# Side-chain substitutions in a minibinder against a Mucilaginibacter flavodoxin domain

A hydrophobic patch bordered by lysines poses a double chemical problem. A binder must cover the nonpolar surface closely enough to exclude water, while leaving the neighbouring charges solvated or suitably paired. The site studied here, on a flavodoxin domain-containing protein from Mucilaginibacter, was of this kind, and the binder was a helical protein of 73 residues. All structures, and all gains, losses and neutral effects, were computational estimates rather than measurements.

Target sequence: MKGIIIYKGKYGATAQYAAWLAEALCLPVIDVDQRAPGDLSAYDYVIIGSPVYVGKLLLRDWLHKNASMLQGKKVFLFIVSSAADGDKPRQEAVIKANIPDELARDYSIYFARGRVIVNKLSWTDKLIVKIGAFLEKDPQKKAVMRRGFDGMKRENINSLIKSVLQYSNSEALL

Starting binder: NKEFYKEFFEFLEEFLEGVKEQIKEIKKKAKKDDDDDKEDLKKALKEFKESLQNMAEAFLAALKKPLKEEKKQ

Structure prediction before any mutation:
Amino acid sequence: MKGIIIYKGKYGATAQYAAWLAEALCLPVIDVDQRAPGDLSAYDYVIIGSPVYVGKLLLRDWLHKNASMLQGKKVFLFIVSSAADGDKPRQEAVIKANIPDELARDYSIYFARGRVIVNKLSWTDKLIVKIGAFLEKDPQKKAVMRRGFDGMKRENINSLIKSVLQYSNSEALL
Amino acid sequence: NKEFYKEFFEFLEEFLEGVKEQIKEIKKKAKKDDDDDKEDLKKALKEFKESLQNMAEAFLAALKKPLKEEKKQ
Repeated sequence: MKGIIIYKGKYGATAQYAAWLAEALCLPVIDVDQRAPGDLSAYDYVIIGSPVYVGKLLLRDWLHKNASMLQGKKVFLFIVSSAADGDKPRQEAVIKANIPDELARDYSIYFARGRVIVNKLSWTDKLIVKIGAFLEKDPQKKAVMRRGFDGMKRENINSLIKSVLQYSNSEALL
Repeated sequence: NKEFYKEFFEFLEEFLEGVKEQIKEIKKKAKKDDDDDKEDLKKALKEFKESLQNMAEAFLAALKKPLKEEKKQ
């Protein structure tokens, strides 16, 4: 079976996960901001990566525009988000807000912790984080938002890797 | 409530100053005339649009709580 990794990122966390996936799975990688993926007819499955900002997948518009091109293919979606820590209600809210129900039923969706390096954020993202921290009532979460965090680990994508290998190997017996 | 609106307007003024600075940078890119600079300009404009949309959503979300509380009395 043939697969491809397609991602959209902003600060490097999604690109790093895509690079780790490509290394582990021996798959090509496309950054949609650098080049269009072209005709996907050669691929049986697609791994799609995006971070979430203010509840919106960065790749949301791309995903909606290209949904027909993904028809008939197995889609693995990894979402870089703080919701990765087992926050099921937030995970479901992200999915519902960004992915049409008919597509979400067929996608295999994974959440992975990202990182926020505050002094490397754009001026608008710094301000968005300031507003979010101001609204946050939990003092521990407020402090984390203000100082940043790095939750990036290669192990964060192990379950995704296992699922892709199980899917691709189930067809390899043909 | 009063401290909330003070902080909100400080964020809003910070946003407006940032927009002014970003417009200056976009104008500088628009004066350059080569293919790499034209692609950089298109990318910068798209990112600016997306940032404005996200910022508008953040300010609207911040206002929803006080406005909902006022409607409830």

In the starting model, the binder's first helix placed F4, E7, F11, E14, F15 and Q22 along the target surface running from W123 to F134. Its second helix brought S51, M55, F59 and A62 against target T124, L127, I128, I131 and L135. Each step was compared with the parent, meaning the best design up to that point. Substitutions always refer to the binder.

## Step 1: F11→I

The F11→I variant was predicted to associate with the target less readily than the parent. F11, in the first helix, had lain against target L127, K130, I131 and F134, whereas the variant could not be placed reliably. Isoleucine is also hydrophobic, but its shorter, branched side chain probably could not span the same surface. The parent was kept.

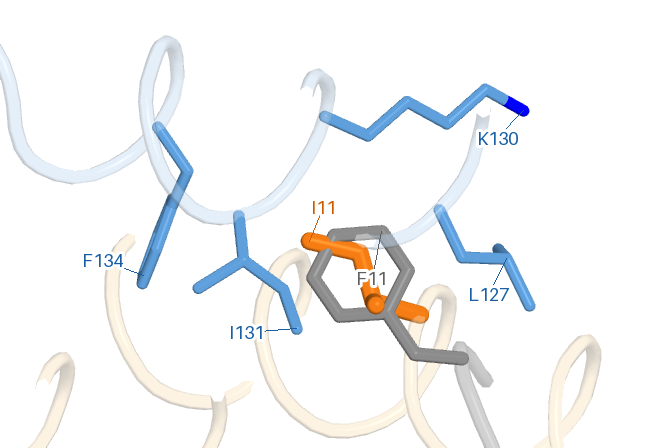
F11→I beside target L127, K130, I131 and F134, with the old side chain in gray, the new one in orange and target residues in blue. These views use one predicted model apiece and draw its polar contacts as dashes; a bond that most other predictions lack is treated as absent in the text.

## Step 2: F4→R

Carrying F4→R, the binder was expected to bind worse than the parent. F4, near the start of the first helix, had rested on target F134, and no dependable complex emerged without it. Exchanging an aromatic partner for a strongly hydrated cation plausibly weakened this end of the interface. The substitution was dropped.

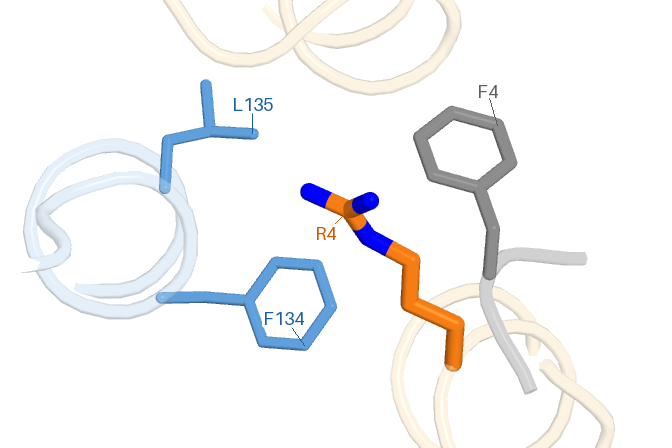
F4→R near target F134 and L135.

## Step 3: E57→S

After E57→S, computed binding appeared essentially unchanged. Both glutamate and serine at this second-helix position only grazed V54 in a target loop, suggesting that neither the charge nor the length of the side chain contributed much. The parent remained in place.

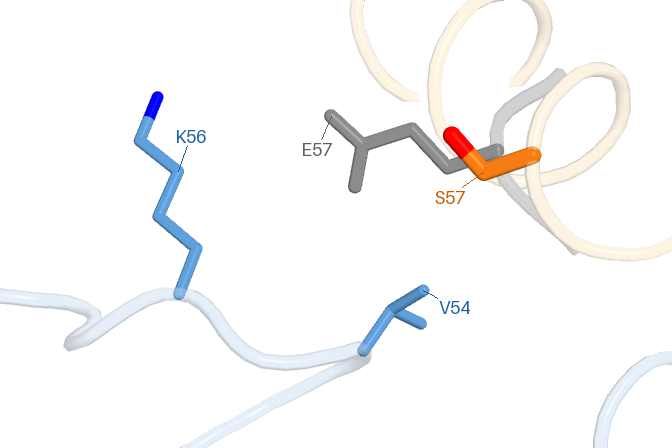
E57→S beside target V54 and K56.

## Step 4: E7→L + F11→W + E14→V

When E7→L + F11→W + E14→V was introduced, predicted binding was greatly weakened, and the binder's position became uncertain. In the parent, E7 had touched target F134, while E14 had lain on L127 and formed a salt bridge with K130. Valine cannot make that ion pair, and tryptophan may have been too large for the space F11 occupied. The individual effects could not be separated, and the set was discarded.

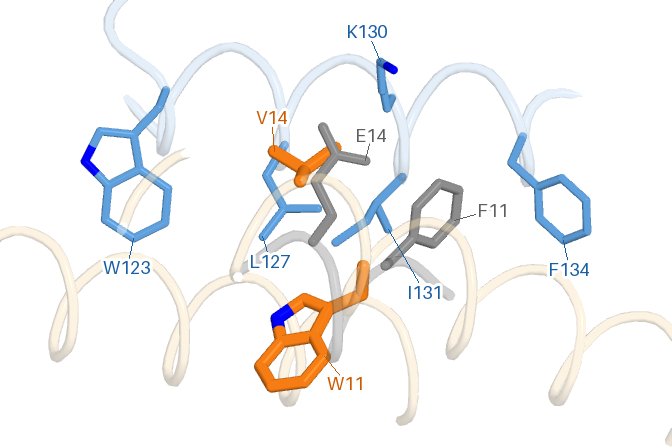
F11→W and E14→V with target W123, L127, K130, I131 and F134.

## Step 5: S51→R + F59→P + K65→D

The model estimated that S51→R + F59→P + K65→D sharply diminished binding, leaving no credible arrangement of the complex. S51 had contacted target T124, F59 had covered I131, and K65 had sat near the like charge of K137. Aspartate might have relieved that repulsion, but proline lacks the amide hydrogen needed within a helix, and arginine brought a positive charge toward target K10. Either could have outweighed any benefit, and none was retained.

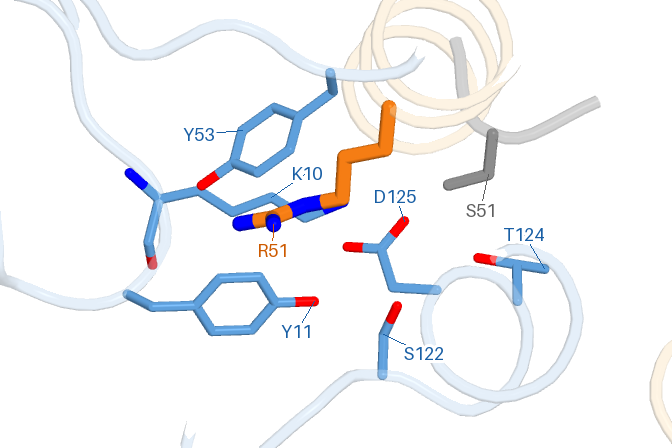
S51→R, laid onto the parent's pose, near target K10, Y53, T124 and D125.

## Step 6: F15→M + M55→P + E57→G

The F15→M + M55→P + E57→G variant was predicted to associate far less readily than the parent, which was kept. F15 had lain on target W123 and L127, M55 on T124, L127 and I128, and E57 had brushed V54. The variant had no well-defined binding mode. Proline and glycine so close together probably destabilised the second helix, so little could be learned here about methionine at position 15.

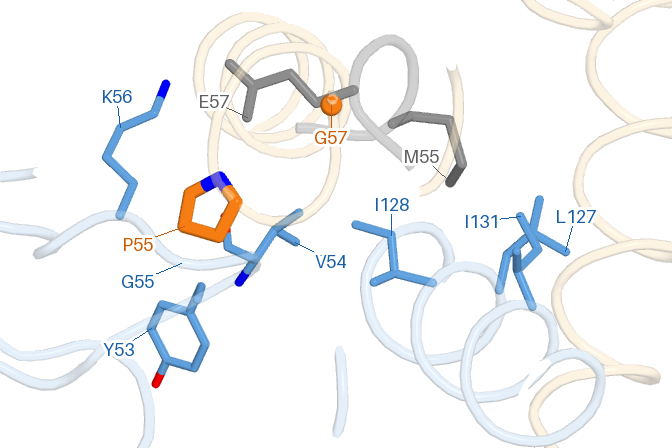
M55→P and E57→G, laid onto the parent's pose, with target V54, L127, I128 and I131.

## Step 7: F4→L + E7→L + F15→V

With F4→L + E7→L + F15→V, the binder was expected to bind much worse and could not be docked convincingly. The substitutions altered the F4 and E7 contacts with target F134, and shortened the side chain facing W123 and L127. All the new residues were nonpolar, which suggested that hydrophobicity was insufficient without suitable reach and shape. Valine's low helix propensity may also have mattered. The parent stood.

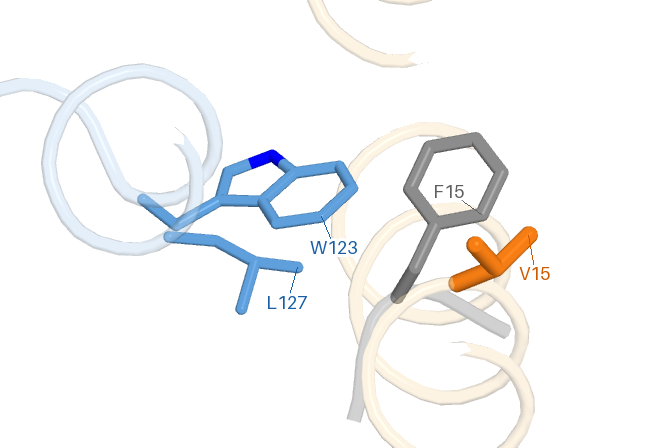
F15→V, laid onto the parent's pose, beside target W123 and L127.

## Step 8: E14→A + V19→A + Q22→Y

Following E14→A + V19→A + Q22→Y, computed binding appeared severely reduced, with no trustworthy placement. Alanine removed the E14 salt bridge to target K130 and trimmed V19, which had only skimmed W123. Tyrosine replaced the glutamine that had hydrogen-bonded to W123. The joint loss of these polar contacts was a likely, though untested, explanation. Nothing was carried forward.

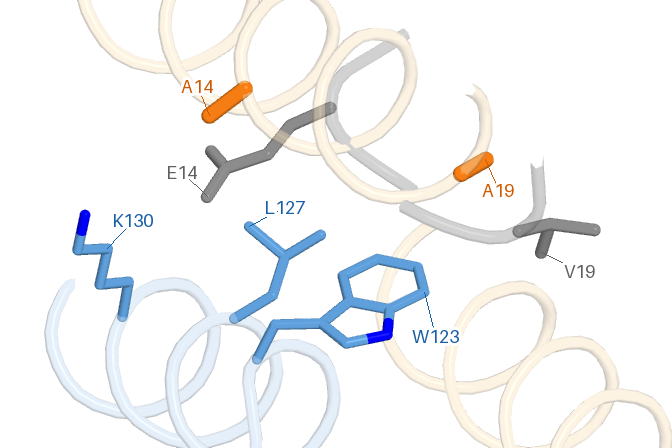
E14→A and V19→A with target W123, L127 and K130.

## Step 9: E57→Y

Introducing E57→Y left predicted binding about the same. The tyrosine settled against target V54, which glutamate had scarcely reached, yet the added contact brought no evident advantage. Together with the serine result, this marked position 57 as tolerant and probably peripheral. The parent was unchanged.

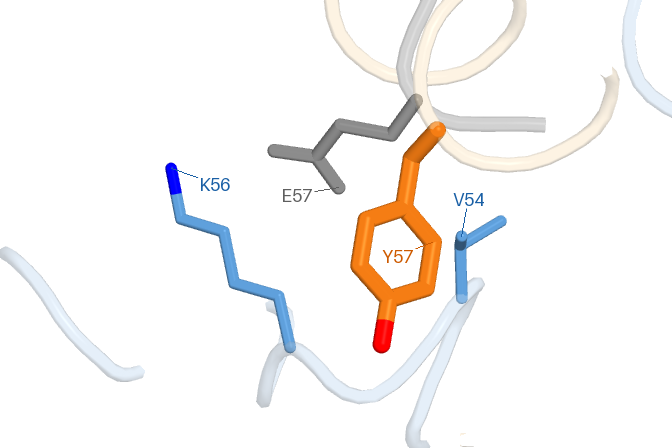
E57→Y beside target V54 and K56.

## Step 10: F4→L + F11→Y + S51→R

By the model's estimate, F4→L + F11→Y + S51→R greatly diminished binding, and the complex was poorly defined. Leucine removed the ring that had met target F134, and arginine replaced the small serine on T124. Tyrosine added a hydroxyl, costly to bury without a partner, where F11 had met L127 and I131. Any of these could have contributed, and the set was abandoned.

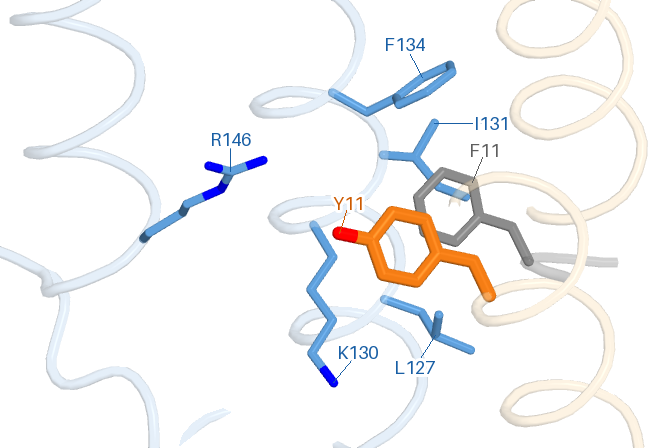
F11→Y among target L127, K130, I131, F134 and R146.

## Step 11: S51→N

The S51→N variant was predicted to associate more readily than the parent. Asparagine lay against target T124 just as serine had, so the contacts did not explain the gain. A slightly larger neutral polar group may simply have suited this margin of the patch. This variant became the parent.

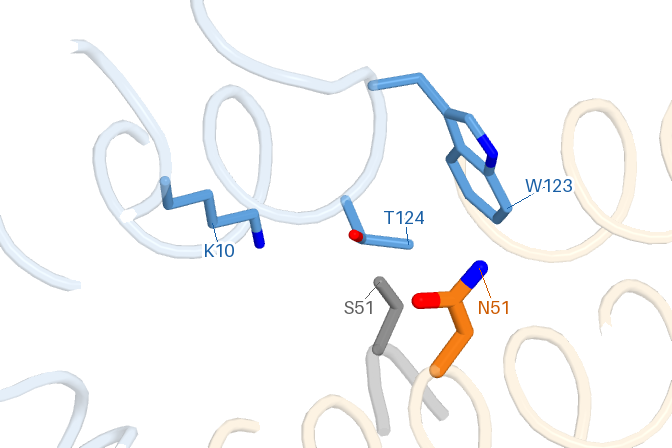
S51→N near target K10, W123 and T124.

## Step 12: K29→L + N51→S + M55→L

Carrying K29→L + N51→S + M55→L, the binder was expected to bind better, and it became the next parent. Position 29 made no persistent target contact as either residue, and position 51 stayed on target T124. L55 kept methionine's contacts with L127 and I128 but not with T124.

Elsewhere, binder E7 gained a salt bridge with target R146, V19 packed against W123, and Q22 recovered its hydrogen bond to W123, while F11 drew away from K130 and F134. Since the return to serine undid an earlier gain, one or both leucines probably supplied the benefit, perhaps by stabilising the helices or adjusting how they sat.

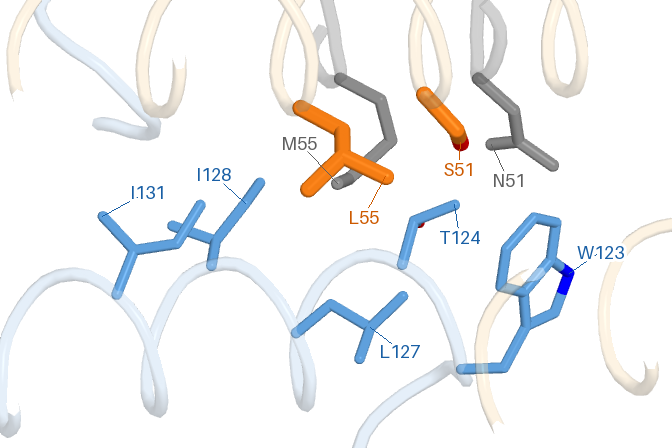
M55→L and N51→S with target W123, T124, L127, I128 and I131.

## Step 13: F15→M + S51→N + A61→Q

After F15→M + S51→N + A61→Q, computed binding appeared improved, and all three substitutions were carried forward. M15 retained the contact with target W123 but gave up L127. N51 remained on T124 and now also hydrogen-bonded to target K10. Q61 brushed V54, where alanine had made no lasting contact.

Binder F11 regained target K130 and F134, and L55 reached W123. The E7 salt bridge and the contact of binder N54 with target V54 were lost, as was an unfavourable approach of binder E50 to target D61. Asparagine had helped on its own before, but its share of this gain could not be determined.

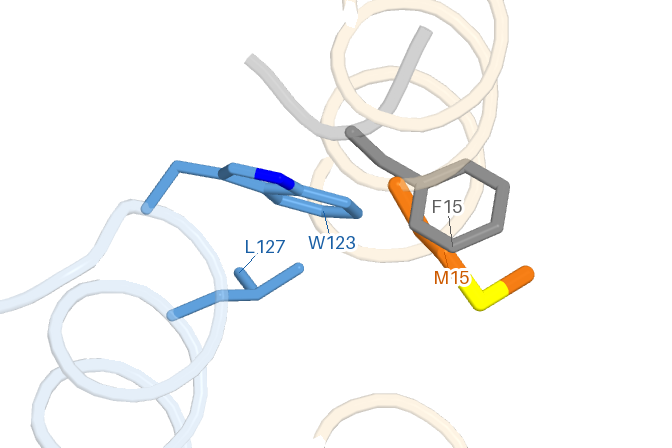
F15→M beside target W123 and L127.

## Step 14: Q22→I

When Q22→I was introduced, predicted binding was drastically weakened and no reliable complex was obtained. The glutamine had hydrogen-bonded to target W123, which isoleucine's side chain cannot do. As an isolated substitution, this implied that the tryptophan needed a polar partner here, despite its largely hydrophobic surface. Glutamine was kept.

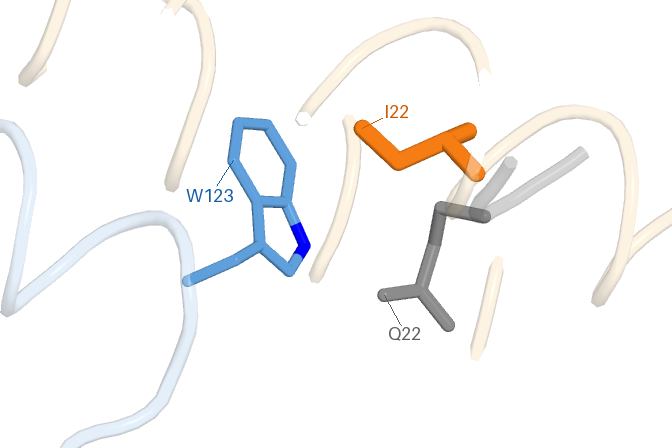
Q22→I beside target W123.

## Step 15: M15→D + N51→L + L55→M

The model indicated that M15→D + N51→L + L55→M strongly diminished binding, with the binder's orientation left unresolved. Aspartate put a charge where methionine had covered target W123, and leucine removed the side-chain amide that had bonded to K10. Methionine, replacing L55 on W123, T124, L127 and I128, had been accommodated in earlier designs. The two reversals of polarity were therefore the likelier causes. The parent was retained.

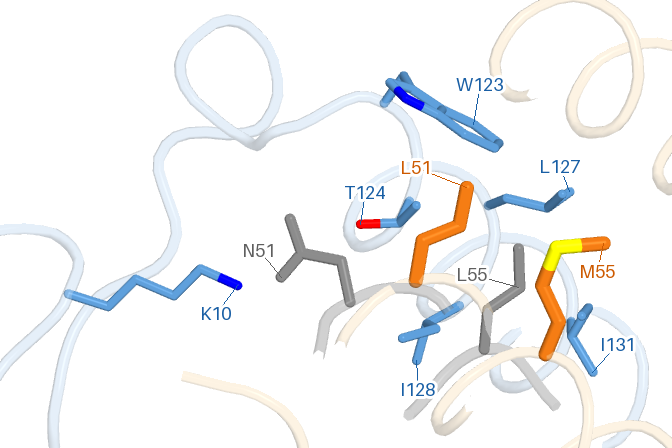
L55→M and N51→L, laid onto the parent's pose, with target K10, W123, T124, L127, I128 and I131.

## Step 16: L55→F

The L55→F variant was predicted to associate far less readily and was not adopted. Leucine had fitted among target W123, T124, L127 and I128, whereas phenylalanine contacted L127 and I131. Binder N51 exchanged its hydrogen bond to target K10 for one to T124, and E14 and E57 lost their packing against K130 and V54, respectively. The rigid ring seemed too bulky for the leucine's recess, disturbing contacts on both helices.

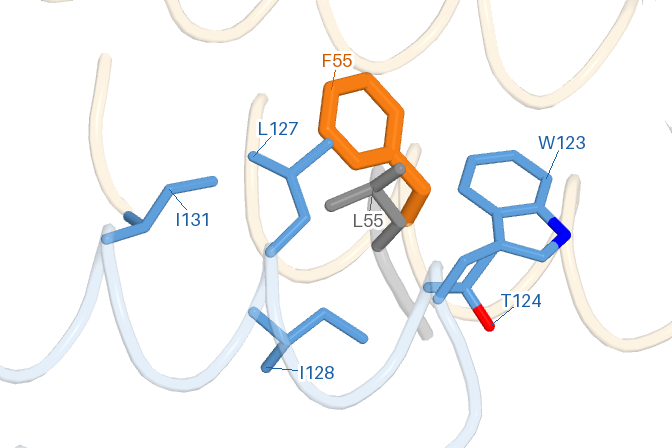
L55→F among target W123, T124, L127, I128 and I131.

## Step 17: F4→R + N51→D + A58→L

With F4→R + N51→D + A58→L, the binder was expected to bind worse, so the parent was kept. R4 barely reached target F134, on which phenylalanine had rested. D51 formed a salt bridge with K10 and a hydrogen bond with T124, but lay near the like charge of target D125. L58 extended alanine's contact with I128 to V54 and I131.

Binder M15 and N54 regained target L127 and V54, respectively, while binder E50 again approached target D61. F4→R had been unfavourable alone, and it may have combined with the repulsions to outweigh the added contacts.

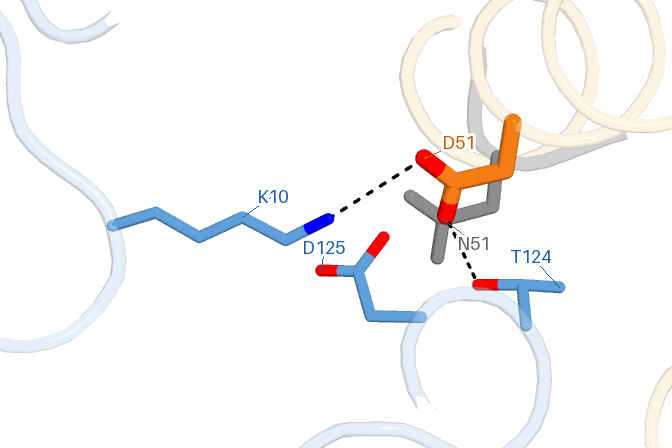
N51→D with target K10, T124 and D125.

## The final design

The best design was that of step 13, which differed from the start by F15→M + K29→L + S51→N + M55→L + A61→Q. It was predicted to bind far better than the starting binder, and its interface was modelled with confidence.

Final sequence: NKEFYKEFFEFLEEMLEGVKEQIKEIKKLAKKDDDDDKEDLKKALKEFKENLQNLAEAFLQALKKPLKEEKKQ

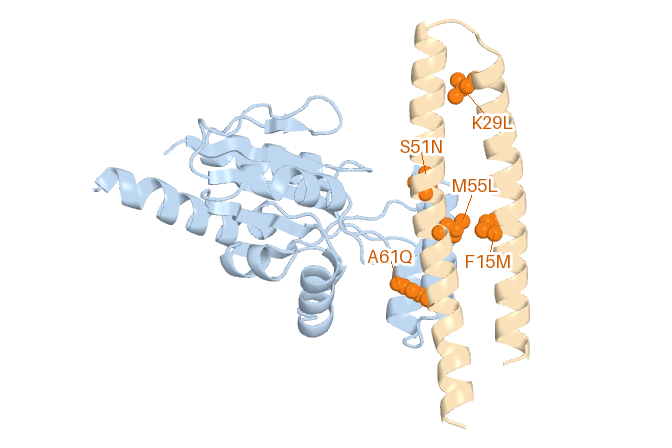
The final complex, with the target in pale blue, the binder in pale orange and the side chains that differ from the start as orange spheres.

## What the target asks of a binder

The predictions favoured a closely fitted nonpolar centre. On the binder's first helix, this meant phenylalanine at 11 across target L127, K130, I131 and F134, phenylalanine at 4 on F134, and methionine or phenylalanine at 15 with V19 against W123. On the second, it meant an aliphatic residue at 55, leucine in the best design, among target W123, T124, L127 and I128. Binder A58, F59 and A62 completed the cover over I128, I131 and L135, although none was tested alone.

At the margins, the predictions favoured specific polar partners: glutamine at 22 for target W123, and asparagine at 51 beside K10 and T124. The best design also retained the salt bridge from E14 to target K130, though its contribution was never isolated. Position 57 tolerated serine and tyrosine, and the proximity of binder K65 to target K137 remained unresolved.

The clearest things to avoid were isoleucine at 11 or 22, arginine at 4 and a phenylalanine ring at 55. Combined substitutions also argued, less directly, against proline within the second helix, a charge at 15, and charged or nonpolar residues at 51. Additional contacts did not by themselves improve predicted binding, which seemed to depend more on matching size and polarity at each position.